Predicted effects of nanobody mutations at the helix 40–53 and helix 77–82 surface of the RecR Toprim domain

The binder covers a surface on the Toprim domain of the recombination protein RecR from Leuconostoc citreum. Two helical stretches, P40 to S53 and Y77 to L82, line this surface, together with the loops around H55 to I58 and P84 to I87. Its centre is nonpolar, built from target residues P46, I49, L52, L81, L82 and A85. Charged residues sit around it, notably E41 and R80, and the loops expose backbone groups that can hydrogen-bond.

Target sequence: STVFVVENSRDVMAMENTRDYYGLYHVLNGVISPSAGTGPEDINLPSLIRRLSDHQEINEVIVGTNANAEGEATAMYLARLLKPAGIKVTRLAHGLA

The binder is a nanobody, a single antibody domain that binds through three loops, CDR1, CDR2 and CDR3. Residues are numbered sequentially along each chain.

Starting binder sequence: EVQLVESGGGLVQPGGSLRLSCAASGFTFSLVTMAWFRQAPGKEREFVAESNFRGIARYGASVVGRFTMSRDDSKNTVYLQMNSLRAEDTAVYYCAAKDFRNFDTGSYYWGQGTLVTVSS

Predicted complex (target, then binder):
């Protein structure tokens, strides 16, 4: 199964309105930002990892963070963390914002 | 502050077994790929094993089939079960946590090490 990762709850509504996705969501409520001092522990990333650890049937994560420096940094972090765990990571080309 | 404290090292005869432990603190343990390295006198530090958050482990070629790494997230602890020990396994064994804040560094946080001596 699949989890769609978004930056905020408004992005869930945007994705729901496309009617292209009917699976699970995970809302980060932020992005990784070295310039702002925001690391993975400062957003809802530990809860995502716990969820993926508890639900090993989840084998794909779609990253829908914005197409900007922080959104790409967050996507790269997730790819580096999740791919070695056997999870397919797909980056949405344009983000949802 | 990241802290890693190894224990369980000692003297063991060839063919014997030993279990190392590493207690971790100062970070969100579940995010972190944990690893074991070793360094024999006069040699470079050598990768031994790693385990990601799903418990998927990989091993260095010299130890595969003899060593088993495991993790217990409820205790923030990783283990290295070493079986069929040989003289060449003599080394200081280091617990390591992959830098989870910036993967671009390729860096680890390191423990102080625990000595394993395999000798008859």
């Amino acid at each position: 199964s699949t989890v769609f990762v978004v930056e905020n709850s408004r992005d869930v509504m945007a994705m729901e309105n496309t009617r292209d996705y009917y699976g699970l969501y995970h809302v980060l409520n932020g992005v990784i930002s070295p310039s702002a001092g925001t690391g993975p522990e400062d957003i809802n990333l530990p809860s995502l990892i716990r969820r993926l650890s508890d639900h090993q049937e989840i084998n794909e994560v779609i990253v829908g963070t914005n197409a900007n420096a922080e959104g790409e940094a967050t996507a790269m972090y997730l790819a580096r963390l999740l791919k070695p765990a056997g999870i397919k990571v797909t980056r949405l080309a344009h983000g949802l914002a | 502050e990241v802290q890693l404290v190894e224990s369980g090292g000692g003297l063991v005869q060839p063919g014997g077994s030993l279990r190392l432990s590493c207690a971790a603190s100062g970070f969100t343990f579940s995010l972190v790929t944990m690893a074991w390295f070793r360094q024999a006198p006069g040699k470079e530090r050598e990768f031994v094993a790693e385990s990601n958050f799903r418990g998927i482990a990989r091993y260095g070629a010299s130890v595969v089939g003899r060593f088993t790494m495991s993790r217990d997230d409820s205790k923030n602890t990783v283990y290295l079960q070493m079986n069929s020990l040989r003289a060449e396994d003599t080394a200081v064994y280091y617990c390591a946590a992959k830098d989870f804040r910036n993967f671009d560094t390729g860096s680890y946080y390191w423990g102080q090490g625990t000595l394993v001596t395999v000798s008859s």

In the starting model, binder L31 in CDR1 rests against target P46 and I49. In CDR2, F53 fills the nonpolar centre, the R54 side chain hydrogen-bonds to the backbone of target L52, H55 and I58, N52 bonds to the backbone of P84, and I56 touches A85. In CDR3, F100 meets E41, F103 meets R80 and L81, and D104 forms a salt bridge with R80. All structures here are computed, and so is every verdict on whether a mutation raises, lowers or preserves binding; nothing is measured. Each design is built on the running best and compared with it.

The first design combines S30N in CDR1, I56F in CDR2 and F103Y in CDR3. Predicted binding is essentially unchanged, and the starting binder remains the running best. N30 makes only marginal contact, as S30 does. F56 keeps A85 and adds G86, while Y103 still covers R80 and L81. The likely reason is that both aromatic replacements preserve the contacts already present.

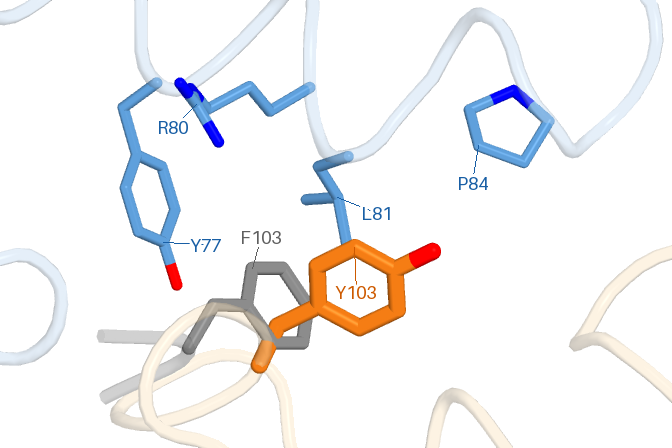
Close-up of F103Y with target residues Y77, R80, L81 and P84, the old binder laid onto the new pose; the old side chain is gray, the new one orange and the target blue. Here and below, any dashes link polar atoms that lie close in one sampled model; the discussion ignores those that don't recur across predictions.

S30A, tested alone, leaves predicted affinity about where it was, so the running best stays. The side chain at this CDR1 position lies at the edge of target I49 both before and after. Removing a hydroxyl that makes no firm contact probably costs little.

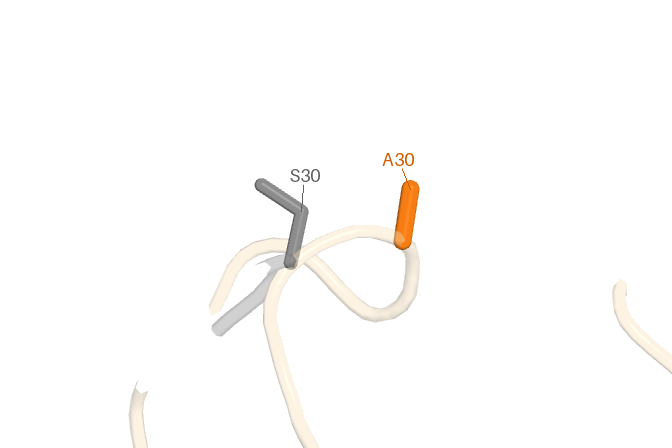
Close-up of S30A, with no target residue close enough to be drawn.

The next design carries S30R, F103I and D104S. It is predicted to bind about as well as the running best, which is retained. R30 reaches target R50 and forms a salt bridge with target D54. I103 keeps R80 and L81 and adds Y77, but S104 gives up the salt bridge that D104 makes with R80. One charge pair gained may offset the one lost, though the combined design cannot prove it.

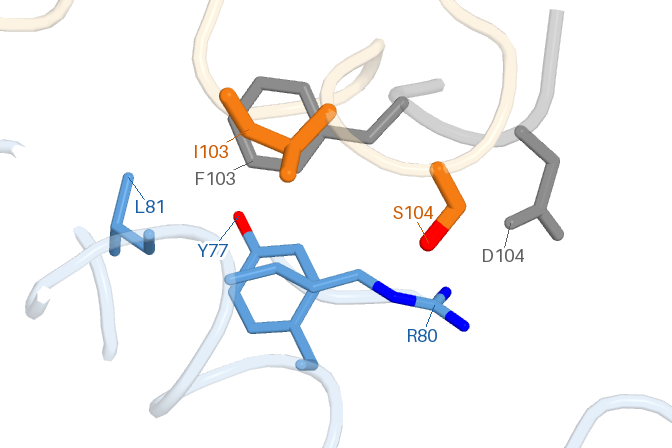
Close-up of F103I and D104S with target residues Y77, R80 and L81, the old binder laid onto the new pose.

L31K, a single mutation in CDR1, is predicted to weaken binding greatly and is not carried forward. L31 sits on P46 and I49 in the running best, whereas the lysine variant has no placement that can be trusted. A plausible reason is that a charged amine is poorly suited to this nonpolar contact.

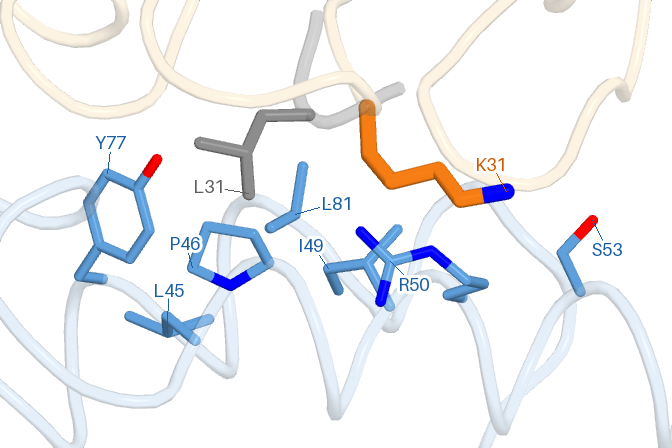
Close-up of L31K with target residues L45, P46, I49, R50, S53, Y77 and L81, the variant laid onto the earlier design's pose.

L31S, F53L and F103L are then introduced together. The combination is expected to reduce affinity sharply, so the running best stands. Before mutation, these three residues supply much of the nonpolar contact, with F53 alone touching I49, L52, S53, L81, L82 and A85. Afterwards the pose is too uncertain to assign contacts. Loss of nonpolar surface at 31 and 53 may contribute, but the design does not separate the three effects.

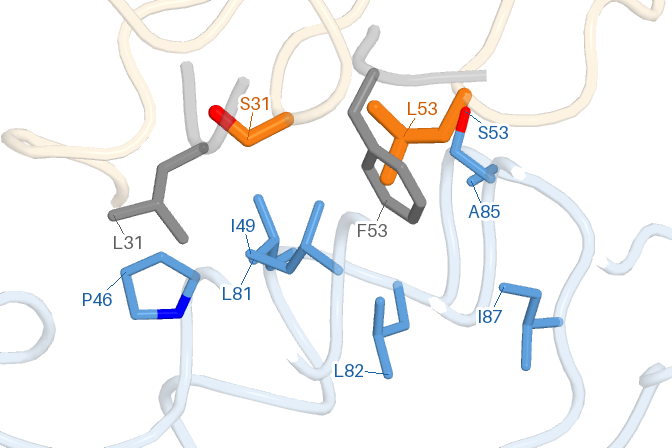
Close-up of F53L and L31S with target residues P46, I49, S53, L81, L82, A85 and I87.

R54K in CDR2 is predicted to destabilize the complex, a plain loss rather than a drastic one, and R54 is kept. The arginine side chain bonds to the backbone of L52, H55 and I58 while lying against Q56, A85 and I87. K54 cannot be placed reliably. Lysine keeps the positive charge but has a smaller hydrogen-bonding group, which probably cannot replace all three bonds.

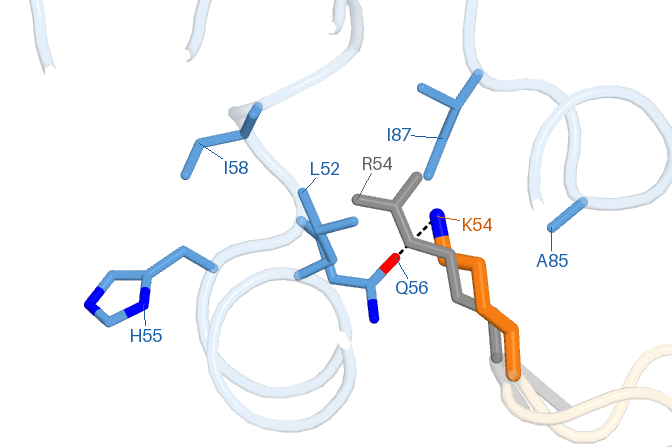
Close-up of R54K with target residues L52, H55, Q56, I58, A85 and I87.

F53V, on its own, greatly reduces predicted binding; the running best does not change. F53 spans six target residues in the nonpolar centre, and the model offers no dependable position for its replacement. Valine is also nonpolar, so the likely problem is size: it is too small to fill the space that the aromatic ring occupies.

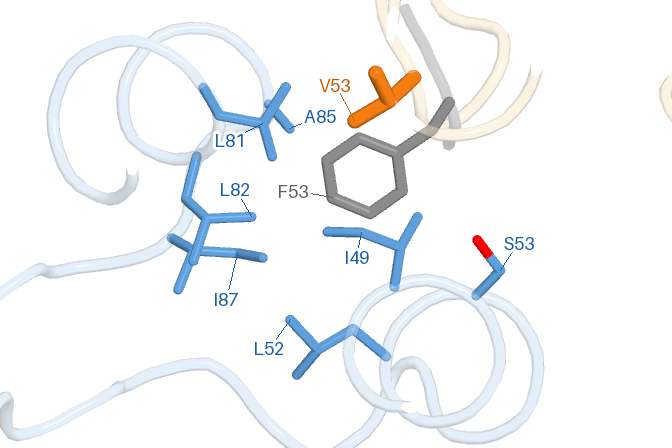
Close-up of F53V with target residues I49, L52, S53, L81, L82, A85 and I87.

I56Y, R101G and D104E form the next design, for which a large drop in affinity is predicted, and it is set aside. In the running best, I56 touches A85, R101 sits at the margin of E41 and D104 pairs with R80. No trustworthy pose shows what becomes of these contacts. D104E preserves the negative charge, so charge loss there is not the explanation, and the contacts do not reveal which mutation matters.

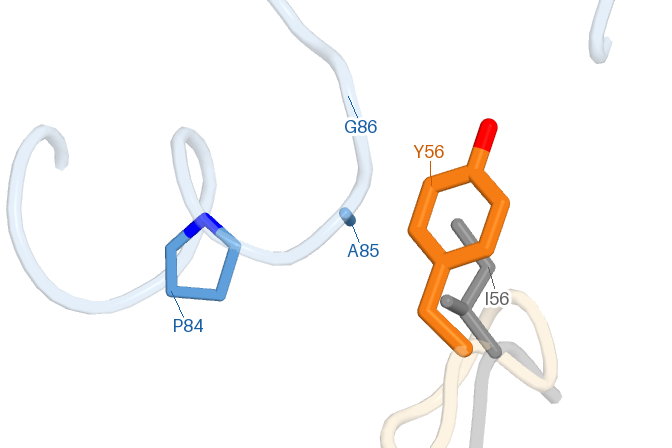
Close-up of I56Y with target residues P84, A85 and G86.

The following design brings together L31T, F53Y and I56S. Predicted binding falls far below that of the running best, which is kept. All three original side chains make nonpolar contacts, and all three replacements carry a hydroxyl. Their new positions are not confidently predicted. Added polarity against a largely nonpolar surface is a reasonable explanation for the set as a whole, not for any one member.

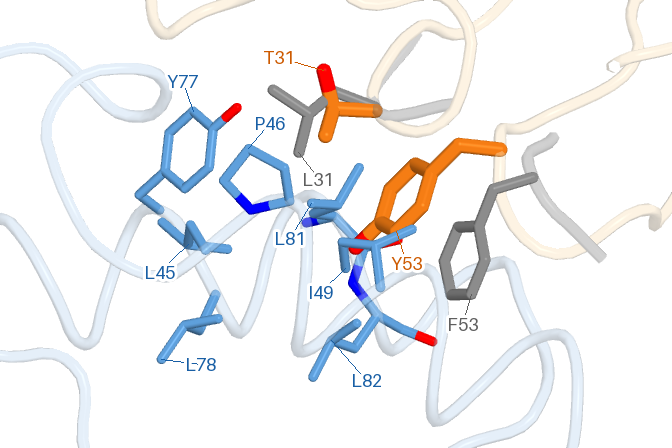
Close-up of F53Y and L31T with target residues L45, P46, I49, Y77, L78, L81 and L82, the variant laid onto the earlier design's pose.

S30I and V32A in CDR1 are combined with F100Y in CDR3. Predicted binding is improved, and this design becomes the running best. I30 now rests on P46 and I49, which S30 hardly reaches. Y100 contacts G39, P40, E41 and Y77, though the backbone hydrogen bond from F100 to Y77 is no longer seen. Residue 32 has no steady target contact in either form. Extra nonpolar contact from I30 may help, but credit cannot be divided among the three.

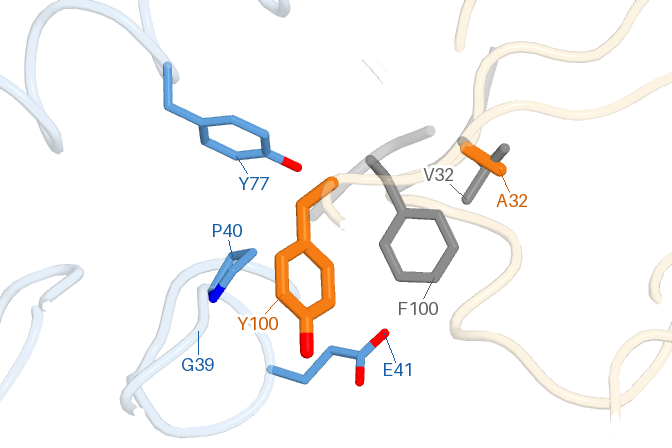
Close-up of F100Y and V32A with target residues G39, P40, E41 and Y77.

On this new background come L31F, F53I and F103P. The design is predicted to weaken binding, and the running best holds. F31 keeps its contacts with P40, P46 and I49 and adds E41 and L45, and P103 still meets Y77 and R80. I53, however, retains only I49 of the six residues F53 touches, and N52 loses its bond to the P84 backbone. The smaller side chain at 53 is a likely contributor, though not an isolated one.

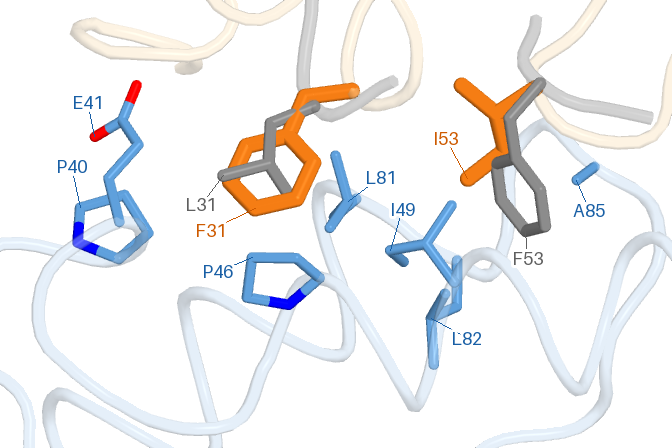
Close-up of L31F and F53I with target residues P40, E41, P46, I49, L81, L82 and A85.

T105S is a single, conservative mutation in CDR3. Predicted affinity is unchanged to any meaningful degree, and the running best remains. Neither T105 nor S105 steadily touches the target, and both carry a hydroxyl, so a neutral result is unsurprising.

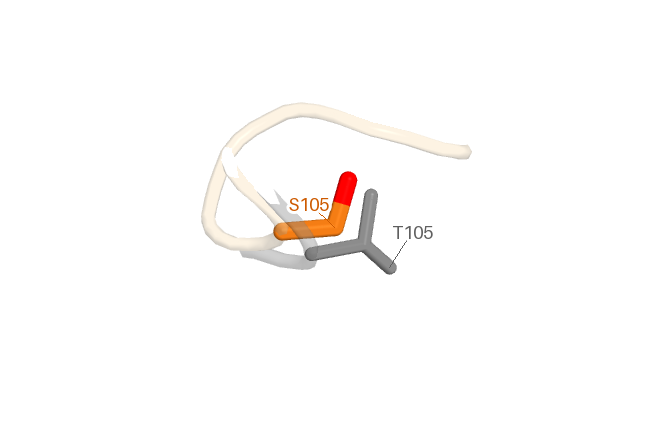
Close-up of T105S, with no target residue close enough to be drawn.

Y108K, near the end of CDR3, is also made alone. It is predicted to strengthen binding and is carried forward as the running best. Neither Y108 nor K108 steadily contacts the target. Elsewhere in the model, R101 gains a salt bridge with E41, the Y100 backbone hydrogen-bonds to Y77, and F53 reaches I87. These shifts accompany the gain, but the contacts do not show how residue 108 would cause them.

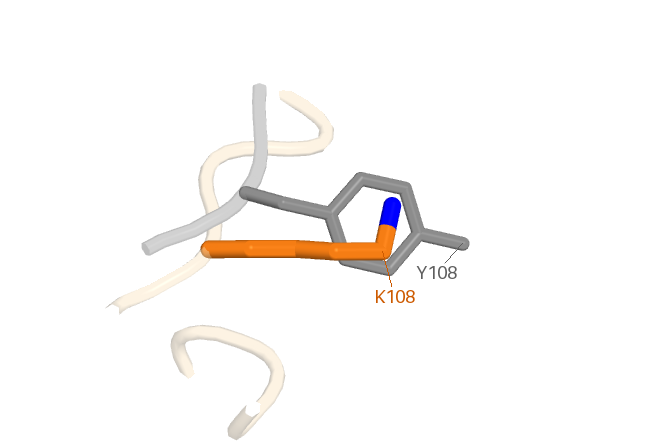
Close-up of Y108K, with no target residue close enough to be drawn.

L31I, F53I and Y100F are next, now alongside K108. The trio is expected to reduce affinity severely and is rejected. I31 keeps P40 and P46 and exchanges E41 for I49. I53 holds I49 and A85 and gains L81, but loses L52, S53, L82 and I87. F100 is left with marginal contacts and no backbone bond to Y77. Shrinking the side chain at 53 again coincides with lost contact, although the three effects remain mixed.

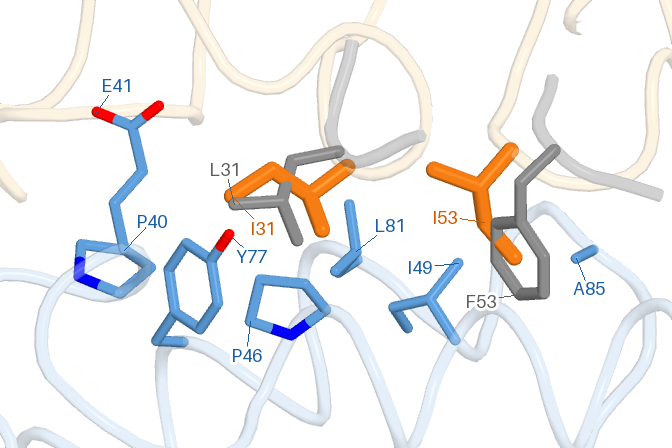
Close-up of F53I and L31I with target residues P40, E41, P46, I49, Y77, L81 and A85.

Three CDR3 mutations, Y100I, R101L and F103P, make up the next design. Predicted binding is reduced, and the running best is retained. I100 leaves P40 and E41 for L81. L101 turns to P40 and P46, giving up the salt bridge between R101 and E41, while P103 loses steady contact altogether. Leucine has no charge to pair with E41, which may account for part of the loss.

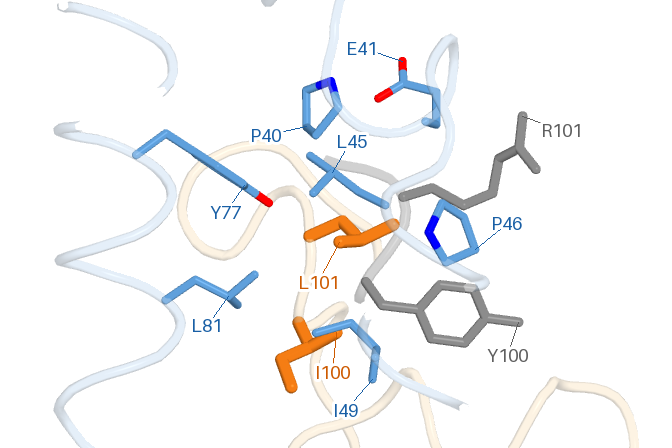
Close-up of R101L and Y100I with target residues P40, E41, L45, P46, I49, Y77 and L81, the old binder laid onto the new pose.

F53V returns, this time with Y100M and F103W. The design is predicted to destabilize the complex strongly, so it does not replace the running best. V53 keeps I49 and gains L81 but loses the rest of the F53 contacts. M100 retains the backbone bond to Y77 without touching P40 or E41, and W103 keeps only a backbone hydrogen bond to R80. The small valine side chain is again a probable part of the problem.

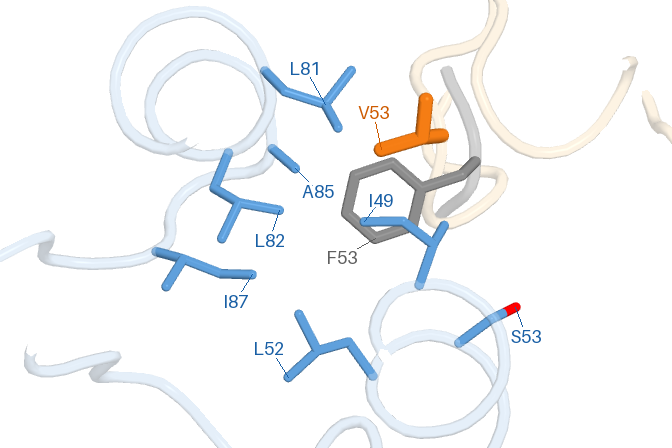
Close-up of F53V with target residues I49, L52, S53, L81, L82, A85 and I87.

The overall best design therefore carries S30I, V32A, F100Y and Y108K. Its predicted binding is far better than that of the starting binder, with moderate confidence in the modelled interface.

Final binder sequence: EVQLVESGGGLVQPGGSLRLSCAASGFTFILATMAWFRQAPGKEREFVAESNFRGIARYGASVVGRFTMSRDDSKNTVYLQMNSLRAEDTAVYYCAAKDYRNFDTGSKYWGQGTLVTVSS

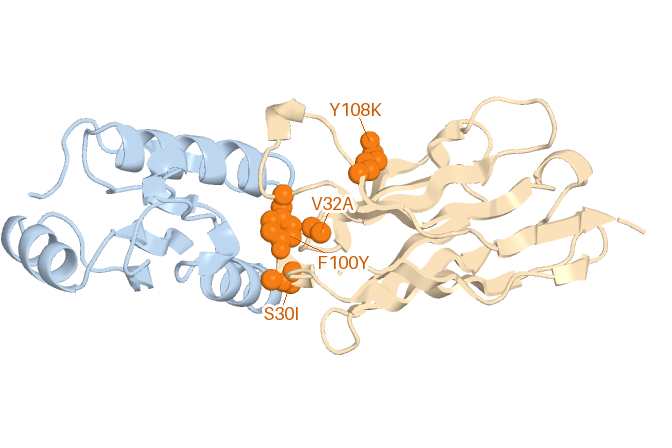
The whole final complex, with the target pale blue, the binder pale orange and the side chains that differ from the start shown as orange spheres.

For this target, the predictions most clearly favor a large, nonpolar aromatic side chain at binder position 53, set into the centre formed by I49, L52, L81, L82 and A85. Valine alone fails there by a wide margin, and leucine, isoleucine and tyrosine appear only in weaker combinations. Position 54 favors arginine, whose side chain bonds to the backbone of L52, H55 and I58; lysine is a poor substitute. Position 31 favors leucine against P46 and its neighbours, and lysine should be avoided.

Other lessons are less certain. Position 30 tolerates asparagine, alanine and arginine, while isoleucine belongs to an improved trio. Position 56 accepts isoleucine, or phenylalanine in a neutral combination; serine and tyrosine occur only in much weaker ones. Near E41, tyrosine at 100 and arginine at 101 accompany the best prediction, and their replacements in that background all come in weaker sets. At 103, tyrosine and isoleucine appear in neutral designs, whereas leucine, proline and tryptophan appear only in weaker ones. The D104 salt bridge with R80 looks useful but not strictly required, since serine is tolerated in one combination. Lysine at 108 is favored on its own evidence, though its contacts leave the reason open.